The target, a carboxypeptidase regulatory-like domain-containing protein from Planctopirus, had this sequence, which may represent a single domain: MFRSMFVAFVCSALLMNAGCGSADRGPQAQLTGKVTFSGQPVPEGVVQLSKVGGGAGASANISADGSFSVVLVDPLPPGEYLVLIVPPTIEDNSNPNSPPVQKPKEMEQIPPRYGNAKTSPLKVTLKEGANTADFALEPEKK

The binder, a nanobody, started as: QVQLQESGGGLVQPGGSLRLSCAASGTTRRLFKMGWYRQAPGKERELVASILGVYNTDYAESVEGRFTISRDNVKNTLYLQMNSLKPEDTAMYYCRDEFSGSWGQGTQVTVSS

Predicted complex (target, then binder):
């Protein structure tokens, strides 16, 4: 009973949002791929997309094998996206005189420049439907 | 549709501290650009602090050094740590998802002199 209701809801939403004759090519994009550091999978973190010019964004968790899949619950229009790779946050309890705060986990596999909108070199251009892109991270230069 | 719920407001004496939280629901995606705003009686709503990702933060001059924005990107929760509170910080505080434009319902912070 619940499965039939879910299917009907999804079909109705696609018909309403995609317009007649365009359901297969709907306005949504999907992105899958892998994140590596020096050829090895990045084992955790978040891939974040921010549309150039503003107005849209999405994110996905990185799985232990470095894979990610941006699930498009909200529409993600085609176009150019700045890509950030950010570590998970952890609690910082080091100051006993203040409450714990959240901070980015320090990870060799995710150099900070990739998580900062001003310094990330990563971009992807999305088209309607399925997209694939891999992101190969390099160590910080000094 | 993103739904945002603030918590952690209350009545506090000058010099005190509060930690505001904003929980997001109604979406499976992790939010990326978010902000804290406040509105005092008779004034326009103003940006207090914003965060993009986990590294890029910005603060209103009036709160810099006293307030810290942060997020738990595992729980999809936004925080505002408010230290050294002043009566001028009395306001309704709102979180916002900058990409969707969605607002929370707000949490009241009152700093009594």
């Amino acid at each position: 009973m619940f499965r039939s209701m879910f299917v009907a809801f999804v079909c109705s939403a696609l018909l309403m949002n995609a317009g007649c004759g365009s359901a297969d090519r709907g306005p949504q994009a999907q992105l899958t791929g892998k994140v590596t550091f020096s050829g090895q999978p990045v084992p955790e973190g978040v891939v974040q997309l921010s549309k150039v010019g503003g107005g849209a964004g999405a994110s996905a968790n990185i799985s232990a094998d470095g894979s990610f899949s941006v699930v498009l619950v909200d529409p993600l229009p085609p176009g150019e996206y700045l890509v950030l790779i950010v570590p998970p946050t952890i609690e910082d309890n080091s100051n006993p005189n203040s409450p714990p705060v959240q901070k980015p986990k320090e990870m060799e596999q995710i150099p900070p420049r990739y998580g900062n909108a001003k310094t990330s070199p990563l971009k992807v251009t999305l088209k309607e439907g399925a997209n694939t892109a891999d992101f190969a991270l390099e160590p910080e230069k000094k | 549709q993103v739904q945002l719920q603030e918590s952690g407001g209350g009545l506090v004496q000058p010099g005190g501290s509060l930690r505001l939280s904003c929980a997001a629901s109604g979406t499976t995606r992790r939010l990326f650009k978010m902000g804290w705003y406040r509105q005092a009686p008779g004034k326009e709503r103003e940006l207090v602090a914003s965060i993009l990702g986990v590294y890029n933060t910005d603060y209103a001059e009036s709160v810099e050094g006293r307030f810290t924005i942060s997020r738990d990107n595992v729980k999809n929760t936004l925080y505002l740590q408010m230290n050294s509170l002043k009566p001028e910080d009395t306001a309704m505080y709102y979180c916002r998802d900058e990409f969707s434009g969605s607002w929370g319902q707000g949490t009241q912070v009152t700093v009594s002199s």

Residues are numbered sequentially along each chain, with no antibody numbering scheme. All structures and outcomes here were computed, and no binding was ever measured.

The site combined target strands carrying V46, Q48, S50, G57, S59, L84, V86 and P104 with neighbouring loops. At the start, the binder's F32 in CDR1 lay against target Q48, S50 and L84, and its F99 in CDR3 against target A56 and G57. CDR2 stretched from target V86 to A117, while the framework met target P87 to T89, P100 and Q102. Each candidate was made from, and compared with, the best design so far, called the baseline.

The first candidate, R30→S/F32→N/F99→D, was predicted to improve binding and became the baseline. In the binder, R30 had only grazed target S59, whereas S30 rested on target V46 and hydrogen-bonded through its backbone to S59. N32 traded the old ring's packing for hydrogen bonds to target Q48 and the backbone of L49 and A58. D99 kept contact with target G57 but lost A56. Small polar residues may have suited the exposed strand backbone, but no single change could be credited.

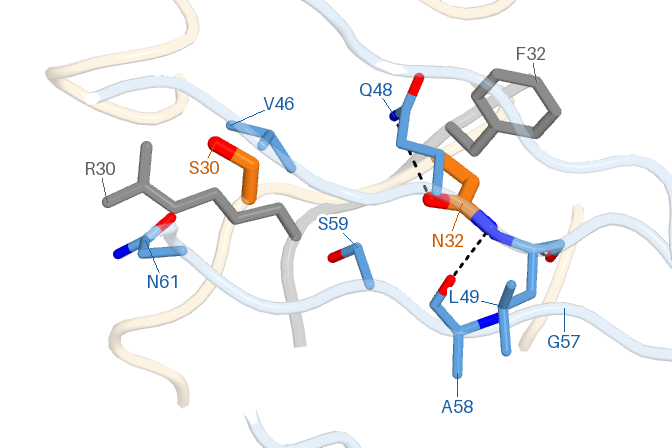
R30→S and F32→N near target V46, Q48, A58 and S59, with old side chains gray, new ones orange and target residues blue. Each close-up shows one of several predicted models, with close polar atoms joined by dashes; the text follows the consensus of the predictions, so the two can differ.

V54→L in CDR2 was predicted to stabilize the complex and was carried forward. Both side chains touched target V86, T89 and P104, so the longer leucine probably filled this largely nonpolar patch better. Elsewhere, binder D99 gained a hydrogen bond to the backbone of target G57, while binder N32 lost its bond to target A58 and binder Y55 lost touch with target P112.

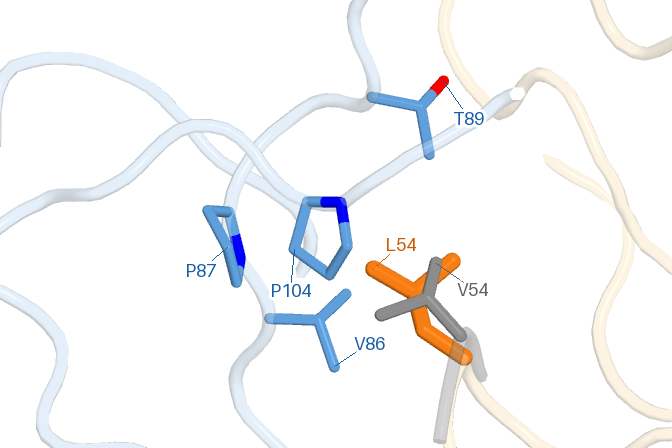
V54→L beside target V86, T89 and P104.

With Y55→H, predicted binding was severely impaired. The tyrosine had lain against target P104 and G115, and the candidate could not be placed reliably on the target. Proline and glycine offer good surfaces for a broad aromatic ring, which the smaller, more polar histidine may have covered poorly.

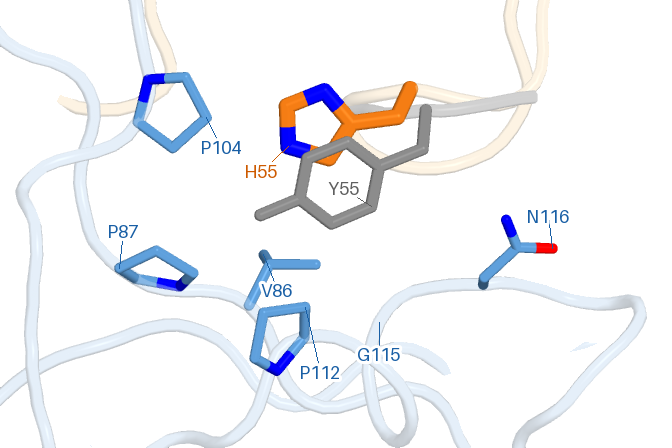
Y55→H overlaid on the baseline pose, near target P104 and G115.

S30→T was predicted to destabilize the complex greatly. The serine had touched target V46 and hydrogen-bonded to S59 and N61, but with threonine the binding position became uncertain. Threonine keeps the hydroxyl, so its extra methyl may have crowded the spot or strained the loop.

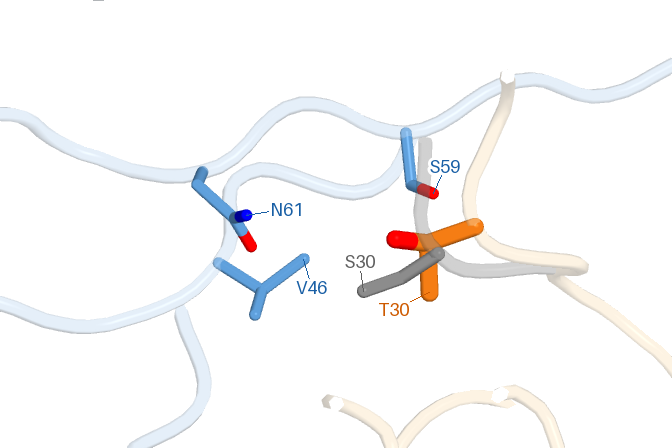
S30→T beside target V46, S59 and N61.

Y55→T also brought a large predicted loss of binding. No dependable arrangement emerged, and the contacts with target P104 and G115 could not be recovered. Together with the histidine result, this suggested that the position needed tyrosine's size and flat face.

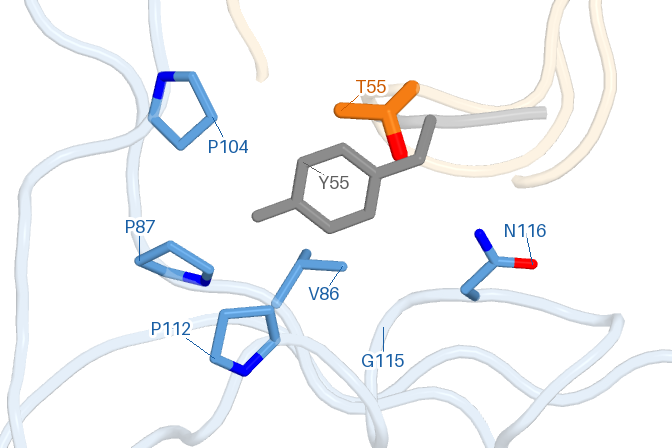
Y55→T superimposed on the baseline pose, near target P104 and G115.

T27→N in CDR1 was predicted to impair binding sharply, leaving the nanobody's placement in doubt. The threonine had no persistent contact with the target, so the contacts did not explain the result.

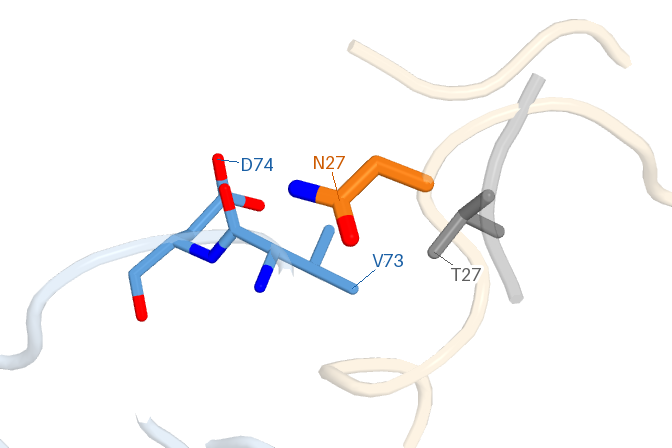
T27→N laid onto the baseline pose, near target V73 and D74.

For D99→W, the modelled complex was far less stable. The aspartate had touched target G57 and hydrogen-bonded to its backbone. Tryptophan gave up that bond and spread across target Q48, A56, G57 and A58. Binder L31 gained packing, but binder N32 lost its bond to target L49 and binder L52 left target L84. The bulky ring may have displaced its neighbours, so wider contact did not mean a better fit.

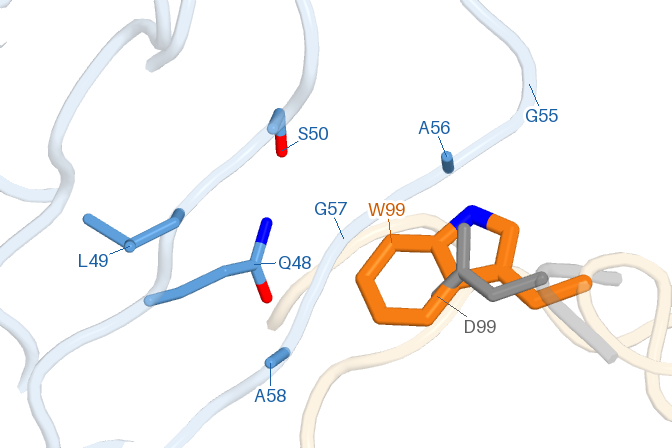
D99→W beside target Q48, A56, G57 and A58.

T28→V/L52→F/L54→Y was predicted to impair binding heavily. Binder T28 had made no lasting contact, and valine only brushed target L72. F52 kept the leucine's contact with target L84 and added S50 and A117. Y54 still met target T89 and P104, but left V86 for K103 and Q102, bonding to the latter's backbone. Although binder K33 and G53 also gained hydrogen bonds, the larger rings may have shifted CDR2 unfavourably; the cost could not be assigned to one change.

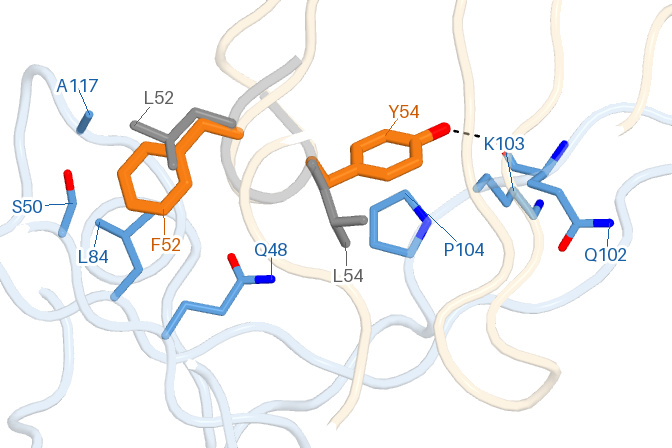
L52→F and L54→Y among target S50, L84, Q102, P104 and A117.

L31→S in CDR1 greatly destabilized the predicted complex, which no longer settled into a credible arrangement. The leucine's contact had been a backbone hydrogen bond to target S59, which serine could also make in principle. Its side chain may therefore have mattered by holding the loop in shape.

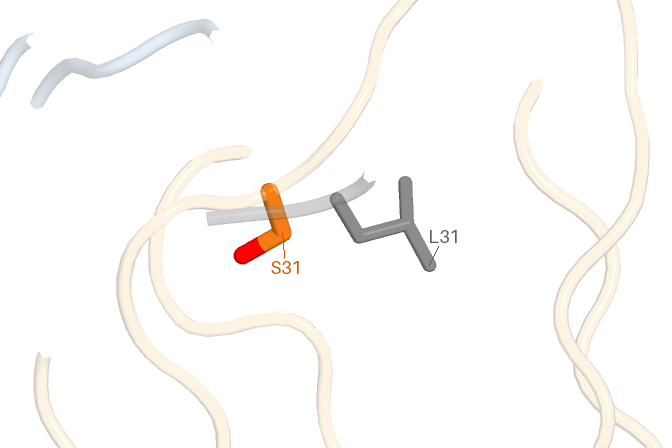
L31→S, with no target residue near enough to be drawn.

D99→F, which restored the starting residue, was predicted to improve binding and gave a new baseline. The aspartate's hydrogen bond to target G57 gave way to packing against target S50, A56 and G57. These small residues leave a flat surface that plausibly suited a phenyl ring better than either a charge or the larger tryptophan. The result also suggested that the first candidate had gained in spite of F99→D.

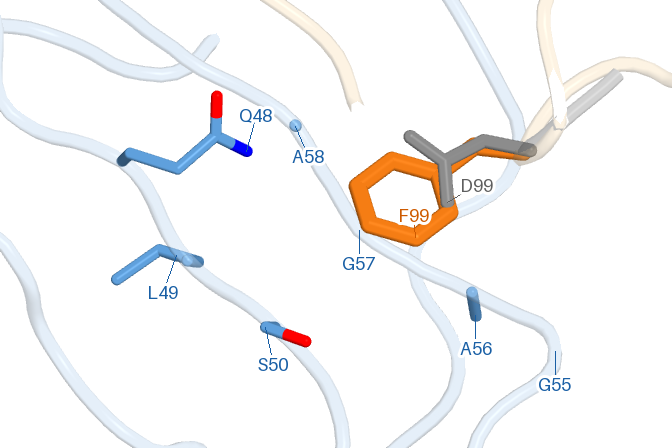
D99→F beside target S50, A56 and G57.

N56→D in CDR2 left predicted binding essentially unchanged and was not kept. Like asparagine, aspartate touched target N116 and A117 and bonded to the backbone of A117, but it lacked the hydrogen bond to N116. New backbone bonds from binder T28 and S30 to target N61 may have offset that loss.

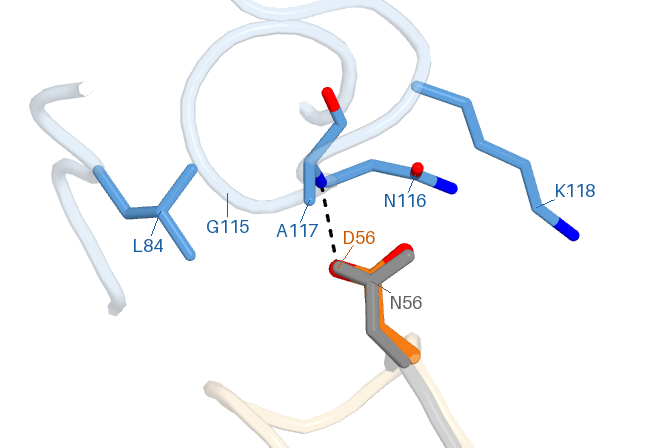
N56→D beside target N116, A117 and K118.

The combination L31→I/Y55→S/N56→L was predicted to destabilize the complex drastically, and its geometry could not be trusted. In the baseline, binder L31 had bonded through its backbone to target Q48, Y55 had covered target P104, G115 and N116, and N56 had bonded to target N116 and A117. Removing the ring and the amide probably both hurt, though their shares were not separable.

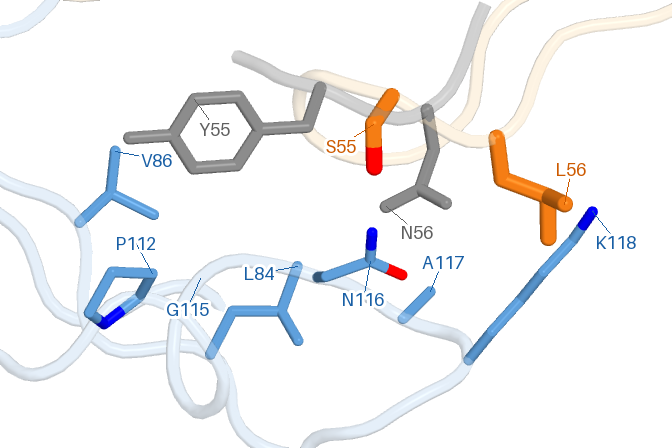
Y55→S and N56→L near target G115, N116 and A117.

Under S30→W, predicted binding was much impaired. Tryptophan touched target V46 just as serine had, with no new partner to show for its bulk, and the salt bridge between binder R29 and target D74 disappeared. The large ring probably disturbed CDR1.

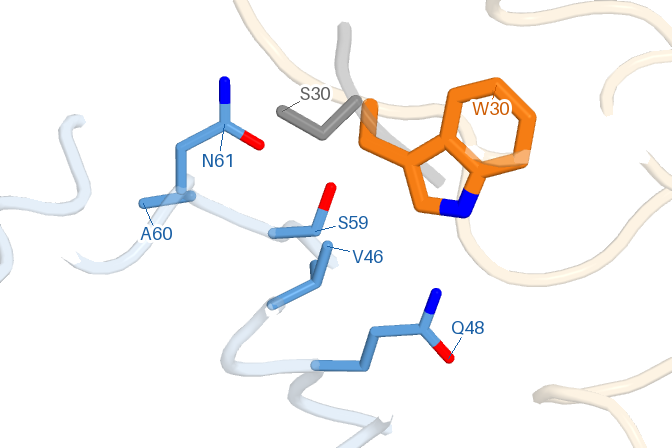
S30→W near target V46, S59 and N61.

S30→N was predicted to impair binding, though less severely. Asparagine exchanged the contact with target V46 for a hydrogen bond to target N61. Meanwhile binder R29 lost its salt bridge to target D74, and binder L31 its backbone bond to target Q48. As with threonine and tryptophan, a residue larger than serine seemed to fit this loop poorly.

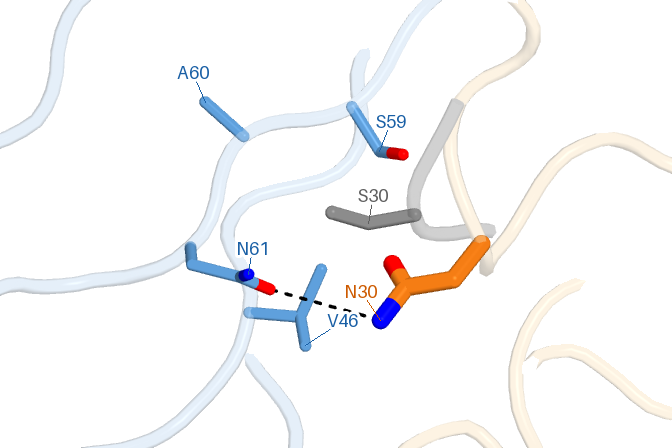
S30→N near target V46, S59 and N61.

L31→A was predicted to destabilize the complex badly. The leucine had made a backbone bond to target Q48, and with alanine no convincing placement was found. Since both alanine and serine fared poorly, the leucine's nonpolar bulk seemed important, perhaps in supporting CDR1.

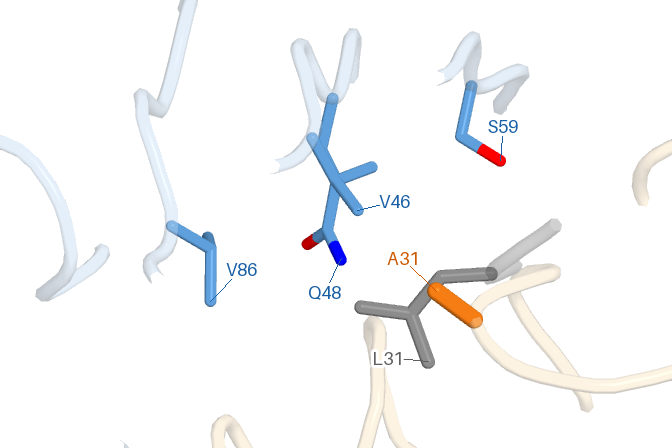
L31→A near target V46, Q48 and V86.

For L31→I/L54→F/F99→L, the prediction was a steep impairment of binding, with no well-defined complex. The changes touched the binder's backbone link to target Q48, its leucine on target V86, P87, T89 and P104, and its ring on target S50, A56 and G57. All stayed hydrophobic, which suggested that shape mattered as well, although this candidate did not show where.

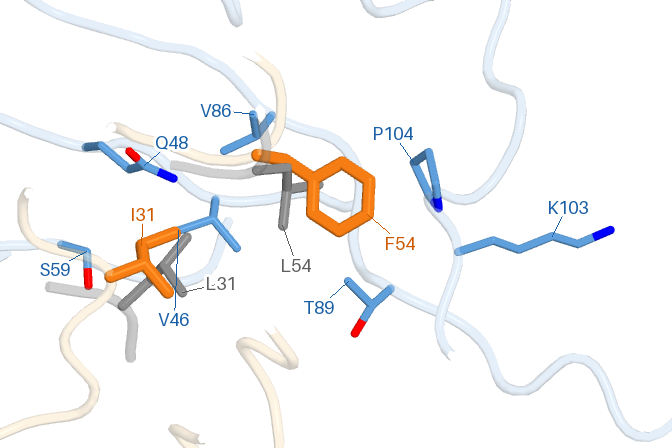
L31→I and L54→F near target Q48, V86, T89 and P104.

R29→G/S30→T/L54→G was expected to destabilize the complex severely, and the nanobody's position was again unresolved. The glycines removed the arginine that lay on target V73 and paired with D74, along with the leucine on the target's V86 patch. Threonine, replacing the serine beside target V46, had already been harmful alone, so the glycines' own cost remained unknown.

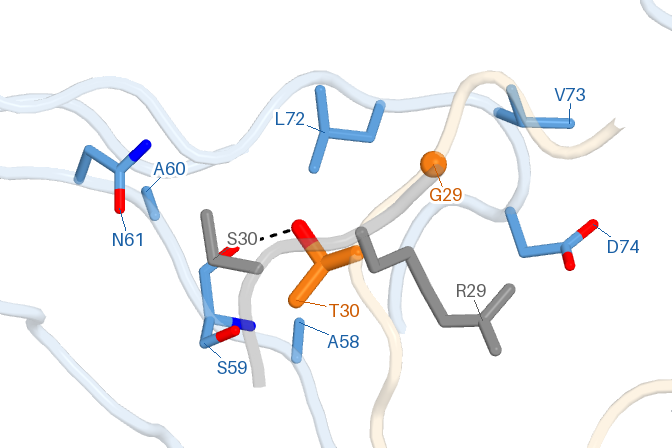
R29→G and S30→T near target S59, N61, V73 and D74.

F99→L on its own was predicted to impair binding profoundly, and no reliable docking remained. The phenylalanine had lain across target S50, A56 and G57. Branched leucine probably matched that shallow surface less well than a flat ring, and less well than aspartate, which could at least bond to the backbone.

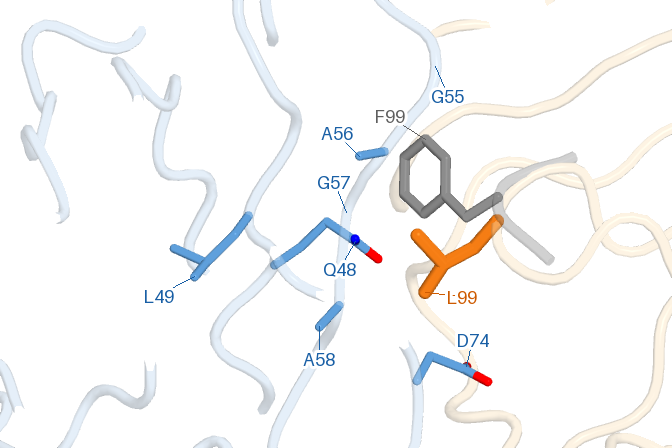
F99→L overlaid on the baseline pose, near target A56, G57 and A58.

The best design overall carried R30→S/F32→N/V54→L. It was predicted to bind far better than the start, with a confidently modelled interface, and its sequence was: QVQLQESGGGLVQPGGSLRLSCAASGTTRSLNKMGWYRQAPGKERELVASILGLYNTDYAESVEGRFTISRDNVKNTLYLQMNSLKPEDTAMYYCRDEFSGSWGQGTQVTVSS

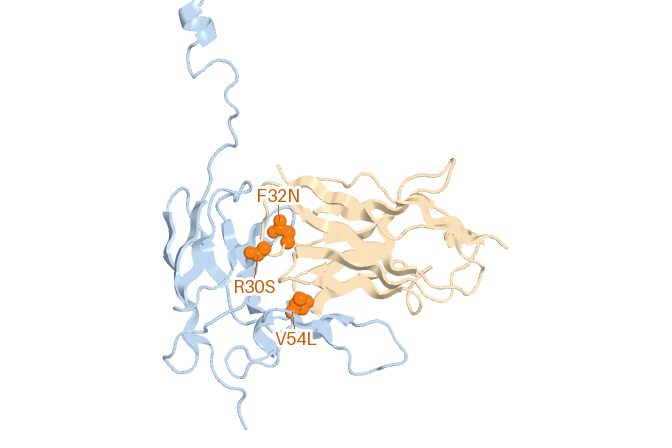
The whole final complex, with the target pale blue, the binder pale orange and side chains that differ from the start as orange spheres.

Against this target, the predictions favoured a small serine at binder position 30 beside target V46, and leucine at 31, whose backbone bonded to target Q48. Binder R29 supplied a positive charge opposite target D74, though it was never changed alone. N32 was also never tested alone and had no steady target contact in the final model. In CDR2, the predictions favoured leucine at 54 on the target's V86 and P104 patch, tyrosine at 55 over target P104 and G115, and asparagine or aspartate at 56 by target A117. At binder position 99 they favoured phenylalanine, lying on target S50, A56 and G57. Binder L52 covered target L84, and the unchanged framework residues R19, D72, N73, V74 and Y79 held the target's P87 to T89 stretch, P100 and Q102.

The changes to avoid, by these predictions, were enlarging binder position 30, shrinking 31 or 55, placing asparagine at 27, and putting leucine or tryptophan at 99. Extra bulk and extra contacts did not reliably help, and several such changes came at the expense of neighbouring interactions.